Antibody variants against a PIN domain-containing protein

The target is a PIN domain-containing protein: MRIFVDSDVVVSSFLSQLGAAHFLLSITSIQIFISSLSKKGLETVIKRLGIGSDMLTTLIKNNLEVAILSESLSEIKESFKQYVLDENDAHILAGAKAAKANFLITYNVKDFKIEKIKQDLGILALTPGNFLQYLRSIE

The starting antibody Fv, with its heavy chain (HC) and light chain (LC) each numbered sequentially, is: VH: QVQLVQSGAEVKKPGSSVKVSCKASGYTITDDLIHWVRQAPGQGLEWIGVILPGYDITAYNQKFKGRATITADKSTSTAYMELSSLRSEDTAVYYCARANLFSEGDLFGLDVWGQGTLVTVSS VL: QIQLTQSPSSLSASVGDRVTITCSASSSVYYMYWYQQKPGKAPKAWIYKTSNLESGVPSRFSGSGSGTDYTLTISSLQPEDFATYYCQQVYGDIYTFGGGTKVEIK

Predicted starting complex, target first:
């Protein structure tokens, strides 16, 4: 099972160890992805928040995989803008596709055209909590 | 519907302890974060701590560490907050509140609050 | 731990006025949460993740901000909006609340 996590999920996991995001990112039986573009954005956000850069490096080394996005930002927007309300979010879908993810995990599900993503890409968009609930249902 | 129902008001002497209960109805508390927040008369909200009952994990405001103990009984869907070595400045309304782990889009917001429990500490 | 400073501590305004409440953090936060509390009642969740209105919250309310500076705005104050408003954030498992802003109707 392969999941792609939005950067808000990663940031939330650093804000609290008691939330669904933290528990999700600790699961070892699934493959959890971010993109190379998301990694750069995360480095900026955690610096602004005063979160140690070694926390992100350790999380990536131990629990995450990085899907490389080789296309330009404008190419990504042109290819994926149809799946999002804001074309600046297009890279999230590009990352999920590059990771060959079954699921996109985000707290901003309403920012995505969920039915079109499912139909065209076979990707299910869920919150961290709803994904954990899904995992309970298939055990 | 989800509700948090707290135990009744208490009058305590300085140096004693109080234990406030918070019973969840309409669901089992194993899927929630249960927070404790207090409000002294005419004052703002002060966070005491939180429990995740499904994993028995707690976090506390450093101000209360060593005096506050937050526990839960999953079989009765009840959370507890015990505050020891009471002083007059501990006079407050004590609230329990939840954050639902499975809530869409609202991880750190306290969406359901108990009615509050007045604890009065006086000689 | 991050301190939240709300401004003003209280204000008095007329029905129809635009009201802005600020919440300043001692260092950057990621999300801001807002609560409404009426006298003798428990707080109610009002705005989550900086800008999202809770169910049943009138559209005259809005939230915005980033970094250290966040606001709650009431575009046209109504009599039922008199209350105290609190901001809240989480960082390193620690929840902190602002000191509150009391809104009074003239």
């Amino acid at each position: 099972m392969r999941i792609f996590v939005d950067s808000d999920v990663v940031v939330s996991s650093f804000l609290s160890q008691l939330g669904a995001a933290h528990f999700l990112l600790s699961i070892t039986s699934i493959q959890i992805f971010i993109s190379s573009l998301s990694k750069k954005g995360l480095e900026t956000v955690i610096k602004r928040l005063g979160i140690g850069s070694d926390m992100l490096t350790t999380l990536i080394k131990n629990n995450l995989e990085v899907a490389i996005l080789s296309e330009s930002l404008s190419e990504i927007k042109e290819s994926f803008k149809q799946y999002v309300l804001d074309e600046n979010d297009a890279h999230i879908l590009a990352g999920a596709k590059a990771a060959k993810a079954n699921f996109l995990i985000t707290y901003n599900v309403k920012d995505f055209k969920i039915e079109k993503i499912k139909q065209d890409l076979g990707i299910l968009a869920l919150t961290p909590g709803n994904f954990l609930q899904y995992l309970r249902s298939i055990e | 519907q989800v509700q948090l129902v707290q135990s009744g008001a208490e009058v305590k002497k300085p140096g004693s302890s109080v234990k406030v209960s918070c019973k969840a109805s309409g669901y089992t508390i194993t899927d929630d974060l249960i927070h404790w927040v207090r409000q002294a008369p005419g004052q703002g909200l002060e966070w005491i701590g939180v429990i995740l009952p499904g994993y028995d994990i707690t976090a506390y405001n450093q101000k209360f560490k060593g005096r506050a103990t937050i526990t839960a009984d999953k079989s009765t869907s009840t959370a507890y907050m015990e505050l020891s070595s009471l002083r007059s400045e501990d006079t407050a309304v004590y609230y329990c509140a939840r954050a639902n782990l499975f809530s869409e889009g609202d991880l750190f917001g306290l969406d359901v609050w108990g009615q509050g429990t007045l604890v009065t500490v006086s000689s | 731990q991050i301190q939240l400073t709300q401004s003003p501590s209280s204000l008095s305004a007329s029905v129809g006025d635009r009201v802005t409440i600020t919440c300043s953090a001692s260092s950057s936060v990621y999300y801001m949460y807002w609560y409404q509390q009426k006298p003798g009642k428990a707080p109610k969740a009002w705005i989550y993740k900086t800008s999202n209105l809770e169910s049943g919250v009138p559209s005259r309310f809005s939230g915005s901000g980033s970094g250290t500076d966040y606001t709650l705005t009431i575009s046209s104050l109504q009599p039922e909006d008199f209350a105290t408003y609190y901001c809240q954030q989480v960082y390193g498992d620690i929840y902190t609340f602002g000191g509150g802003t009391k809104v009074e109707i003239k």

Every structure and binding outcome here comes from a structure prediction model, and none from an assay.

1. We begin with HC Val50Trp in CDR-H2, where the valine just grazes target Leu18. Predicted affinity decreases sharply, so the starting design remains our baseline, the best design so far. The model cannot place this variant on the target with confidence, which leaves no new contacts to inspect. Perhaps the bulky indole does not fit the space that valine occupies.

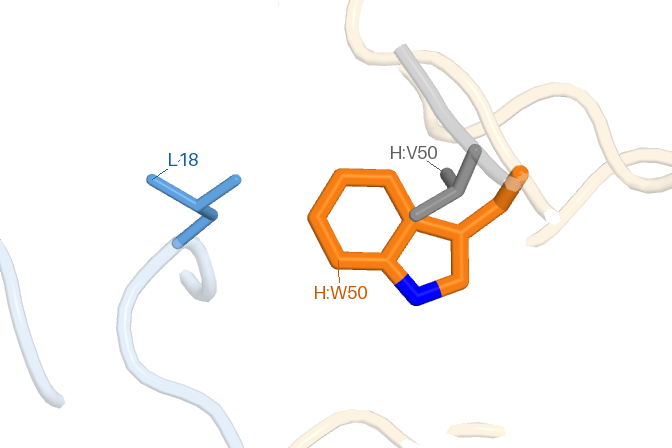
HC Val50Trp beside target Leu18, with the old side chain in gray, the new one in orange and the target in blue. Dashes in these pictures mark polar contacts in a single prediction; the description keeps to bonds found in a majority of the models.

2. Next is HC Leu101Phe in CDR-H3, where the leucine rests against target Gly19. The mutation is computed to be favorable and enters the baseline. Phenylalanine keeps that contact and also reaches target Ala20, Phe23 and Leu132. The broad ring probably covers a hydrophobic patch that leucine leaves partly bare.

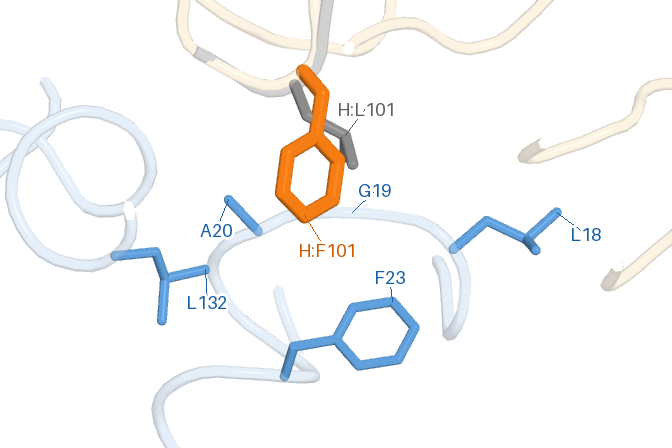
HC Leu101Phe among target Leu18, Gly19, Ala20, Phe23 and Leu132.

3. HC Gly54Leu replaces a CDR-H2 glycine that has no consistent contact with the target. Predicted affinity is essentially unchanged, and we keep glycine. Leucine finds no lasting partner either, so its extra hydrophobic surface apparently goes unused.

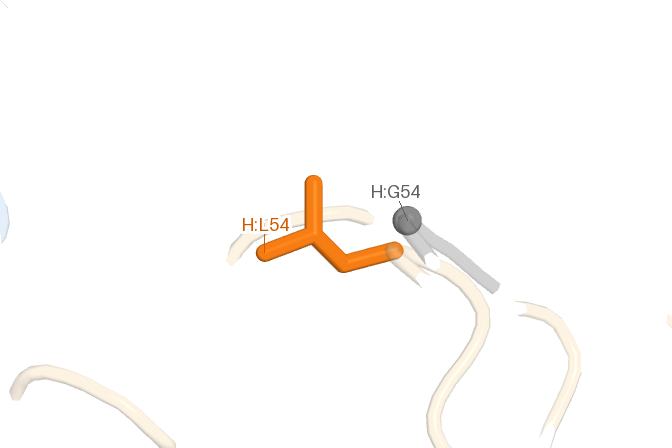
HC Gly54Leu, with no target residue near enough to be drawn.

4. Now take HC Glu104Asn in CDR-H3, where the glutamate lies against target Thr127. This variant is expected to be a much weaker binder, and the baseline stands. Asparagine only brushes target Thr127 and Asn130. Elsewhere, HC Ile57 loses target Phe23, HC Phe108 loses target Leu15, and LC Tyr91 loses its hydrogen bond to the backbone of target Leu49. Such scattered losses suggest a shift in how the whole antibody sits.

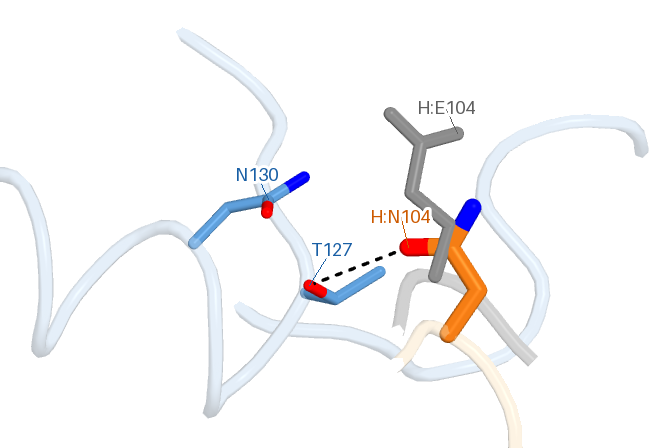
HC Glu104Asn with target Thr127 and Asn130.

5. In CDR-L1, LC Tyr30Leu changes a tyrosine that touches target Val11, Leu15 and Leu49. The variant is inferior by the score and is set aside. Leucine still meets target Val11 and Leu15, but no longer Leu49. Hydrophobic character alone seems insufficient here, and the ring may supply the reach to span this helical surface.

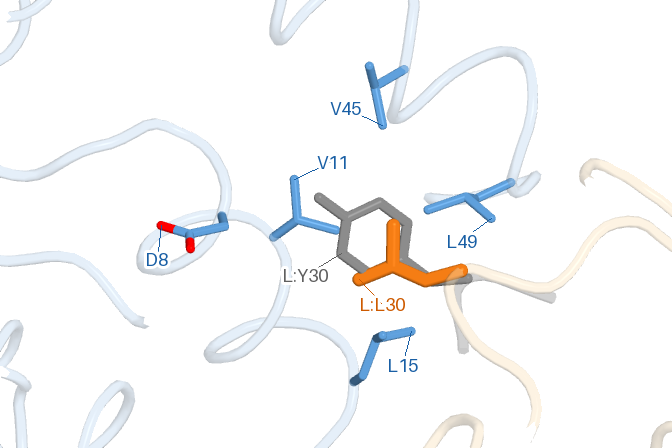
LC Tyr30Leu facing target Asp8, Val11, Leu15, Val45 and Leu49.

6. LC Tyr91Val takes us to CDR-L3. The tyrosine nestles against target Leu15, Leu49 and Ile51, and hydrogen bonds to the backbone of target Leu49 and Gly50. Predicted affinity decreases, so tyrosine stays. Valine retains only a faint contact with target Leu15. Being short and lacking a hydroxyl, it probably cannot replace either the packing or the polar anchoring.

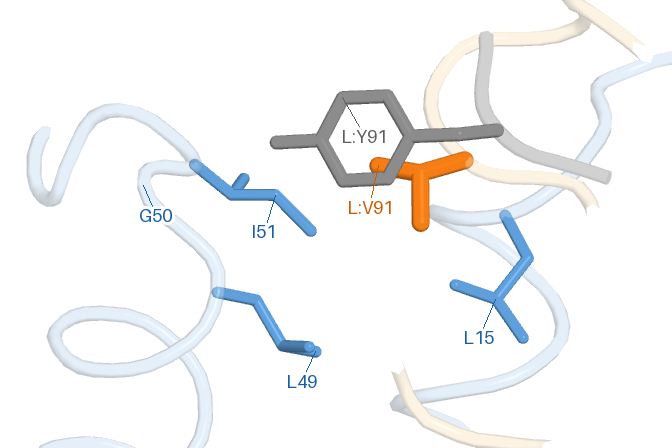
LC Tyr91Val with target Leu15, Leu49, Gly50 and Ile51.

7. Back in CDR-H3, HC Phe108Leu replaces a ring that sits on target Ser12, Leu15 and Ser16. The change is computed to be strongly unfavorable, and we retain phenylalanine. Leucine holds only target Leu15, and HC Ile57 loses its contact with target Phe23. The flat ring likely fits the end of this target helix in a way that a branched side chain cannot.

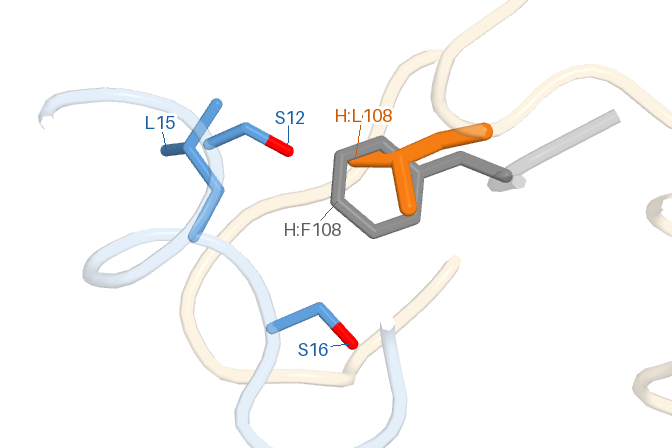
HC Phe108Leu against target Ser12, Leu15 and Ser16.

8. HC Asp31Glu lengthens a CDR-H1 residue that forms a salt bridge with target Arg136. By the score it is about level with the baseline, which keeps aspartate. Glutamate gives up the bridge and merely skims target Gln133. That salt bridge may therefore contribute little, as is common when charges are exposed to water.

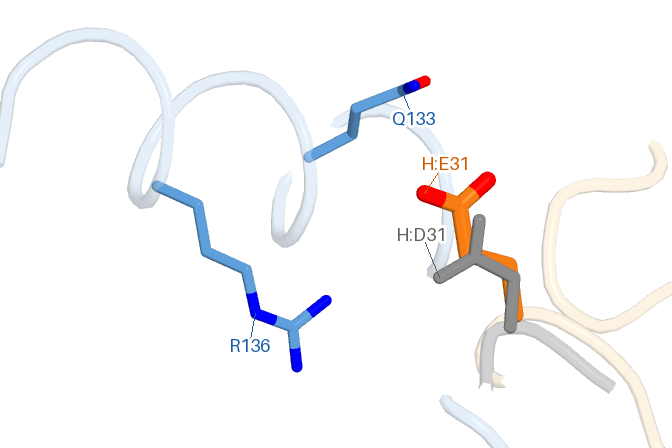
HC Asp31Glu near target Gln133 and Arg136.

9. With HC Asp106Val, we alter a CDR-H3 aspartate in marginal contact with target Tyr107. The mutation is computed to be roughly neutral and is not carried forward. Valine makes no persistent contact with the target, suggesting that neither side chain does much at the interface.

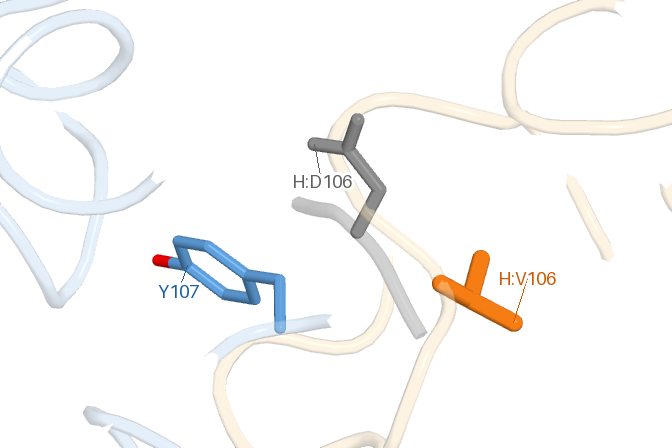
HC Asp106Val beside target Tyr107.

10. HC Glu104Gly revisits the CDR-H3 glutamate that lies against target Thr127. Predicted affinity increases, and this variant becomes the baseline. Glycine itself hardly meets target Thr127 and Asn130. Nearby, however, HC Phe101 gains target Leu18, while HC Phe102 trades target Gly129 for Leu132. Glycine may let the loop settle its rings differently. Since asparagine also shortens the side chain and removes the charge, yet fares badly, loop conformation is a likelier explanation than size or charge alone.

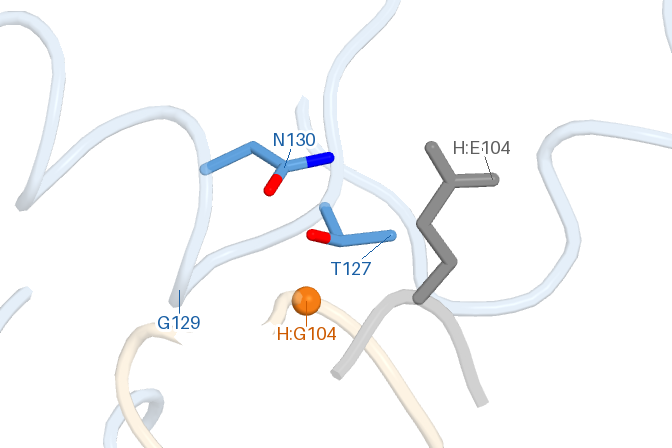
HC Glu104Gly with target Thr127, Gly129 and Asn130.

11. In CDR-H2, HC Ile57Lys replaces an isoleucine that, in the current baseline, contacts target Leu18. The variant is expected to be a stronger binder, and we adopt it as the baseline. Lysine touches both target Leu18 and Phe23, plausibly using its long hydrocarbon stem while its charge stays in water. Across the interface, LC Tyr31 now contacts and hydrogen bonds to target Asp8, which LC Tyr30 releases. That distant change may also contribute.

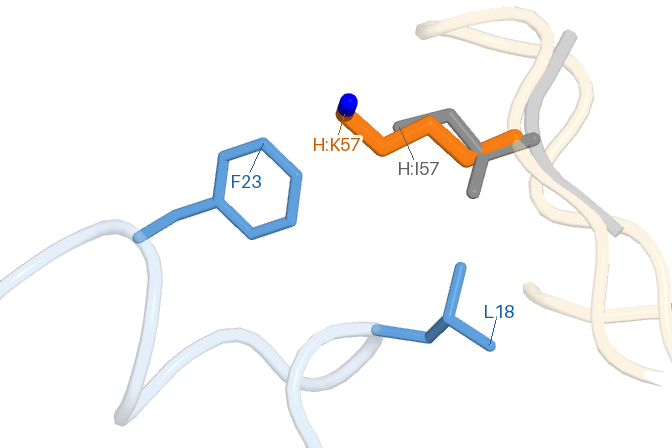
HC Ile57Lys alongside target Leu18 and Phe23.

12. LC Tyr30Ile returns to the CDR-L1 tyrosine, now touching target Val11, Leu15, Val45 and Leu49. By the score this variant is far inferior, and the baseline holds. Isoleucine keeps only target Val11 and Leu49. Although LC Asp93 gains target Leu18, LC Tyr31 loses its hold on target Asp8, and LC Lys49 loses its hydrogen bond to the backbone of target Tyr107. As with leucine, a smaller aliphatic side chain seems unable to cover the patch, and here the disturbance spreads.

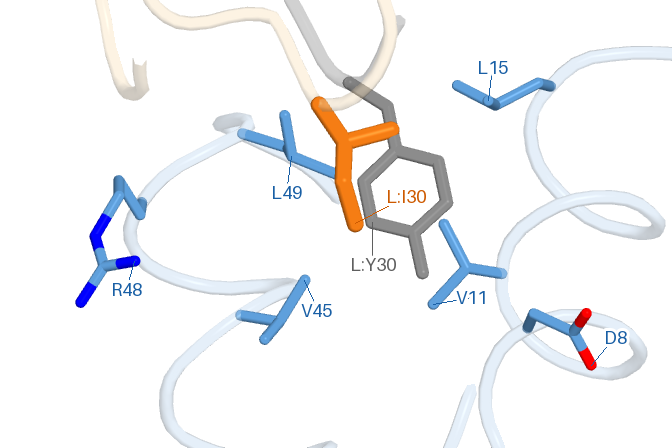
LC Tyr30Ile among target Asp8, Val11, Leu15, Val45, Arg48 and Leu49.

13. Consider LC Gly92Trp in CDR-L3, where glycine makes a backbone-to-backbone hydrogen bond with target Leu15. Predicted affinity scarcely moves, so glycine remains. Tryptophan preserves that bond and reaches target Phe14 and Met55, while LC Asp93 gains a hydrogen bond to the backbone of target Leu18. Meanwhile, LC Tyr31 lets go of target Asp8, and LC Tyr91 loses its packing against target Leu49. The gains and losses may simply cancel.

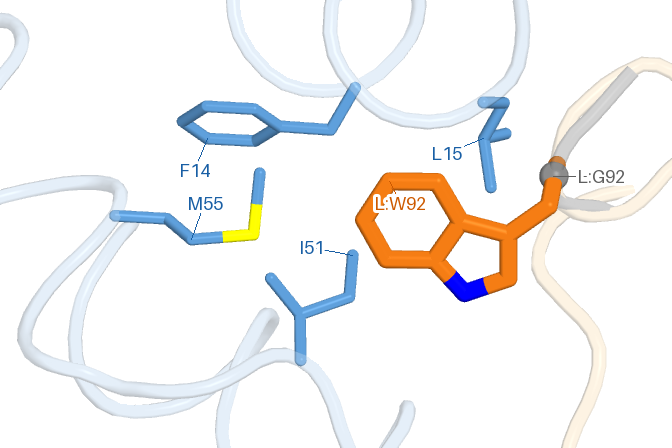
LC Gly92Trp with target Phe14, Leu15, Ile51 and Met55.

14. HC Gly104Ser adds a small side chain to the CDR-H3 glycine that lightly touches target Thr127 and Asn130. The variant is expected to bind about as well as the baseline, and glycine is kept. Serine makes the same glancing contacts, so the loop may accommodate both residues similarly. Asparagine makes them too, so these contacts do not explain the ranking at this position.

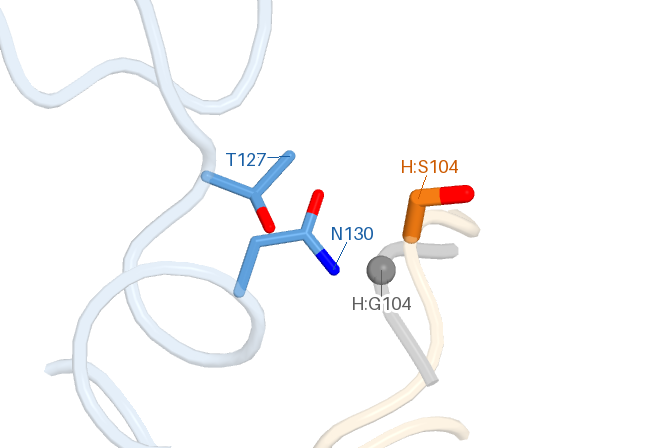
HC Gly104Ser near target Thr127 and Asn130.

The best design overall combines HC Leu101Phe, HC Glu104Gly and HC Ile57Lys. Its predicted affinity is far higher than that of the starting antibody, and its interface is modelled with confidence.

Its sequence is: VH: QVQLVQSGAEVKKPGSSVKVSCKASGYTITDDLIHWVRQAPGQGLEWIGVILPGYDKTAYNQKFKGRATITADKSTSTAYMELSSLRSEDTAVYYCARANFFSGGDLFGLDVWGQGTLVTVSS VL: QIQLTQSPSSLSASVGDRVTITCSASSSVYYMYWYQQKPGKAPKAWIYKTSNLESGVPSRFSGSGSGTDYTLTISSLQPEDFATYYCQQVYGDIYTFGGGTKVEIK

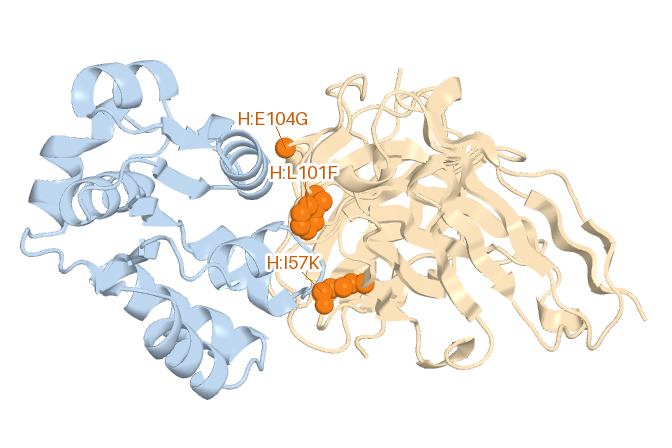
The whole final complex, with the target in pale blue, the antibody in pale orange and the positions of HC Ile57Lys, Leu101Phe and Glu104Gly as orange spheres.

So what does this target want from a binder? The predictions favor broad aromatic coverage around target Leu15, supplied by LC Tyr30, LC Tyr91 and HC Phe108. They favor another ring at HC 101, spanning target Leu18, Gly19, Ala20, Phe23 and Leu132, and lysine over isoleucine at HC 57, beside target Leu18 and Phe23. At HC 104, glycine is preferred to glutamate, and serine does about as well as glycine.

Hydrogen bonds border this packing in the model. LC Tyr31 meets target Asp8, LC Lys49 meets target Tyr107 and Asn108, and LC Gly92 and Asp93 hold the target stretch from Leu15 to Gln17, although no variant isolates what these bonds are worth.

The predictions argue against smaller aliphatic replacements for the rings at LC 30, LC 91 and HC 108, against tryptophan at HC 50, and against asparagine at HC 104. They are largely indifferent to the mutations tried at HC 31, HC 54, HC 106 and LC 92. Above all, they favor covering the target's hydrophobic surface while keeping the rest of the interface seated.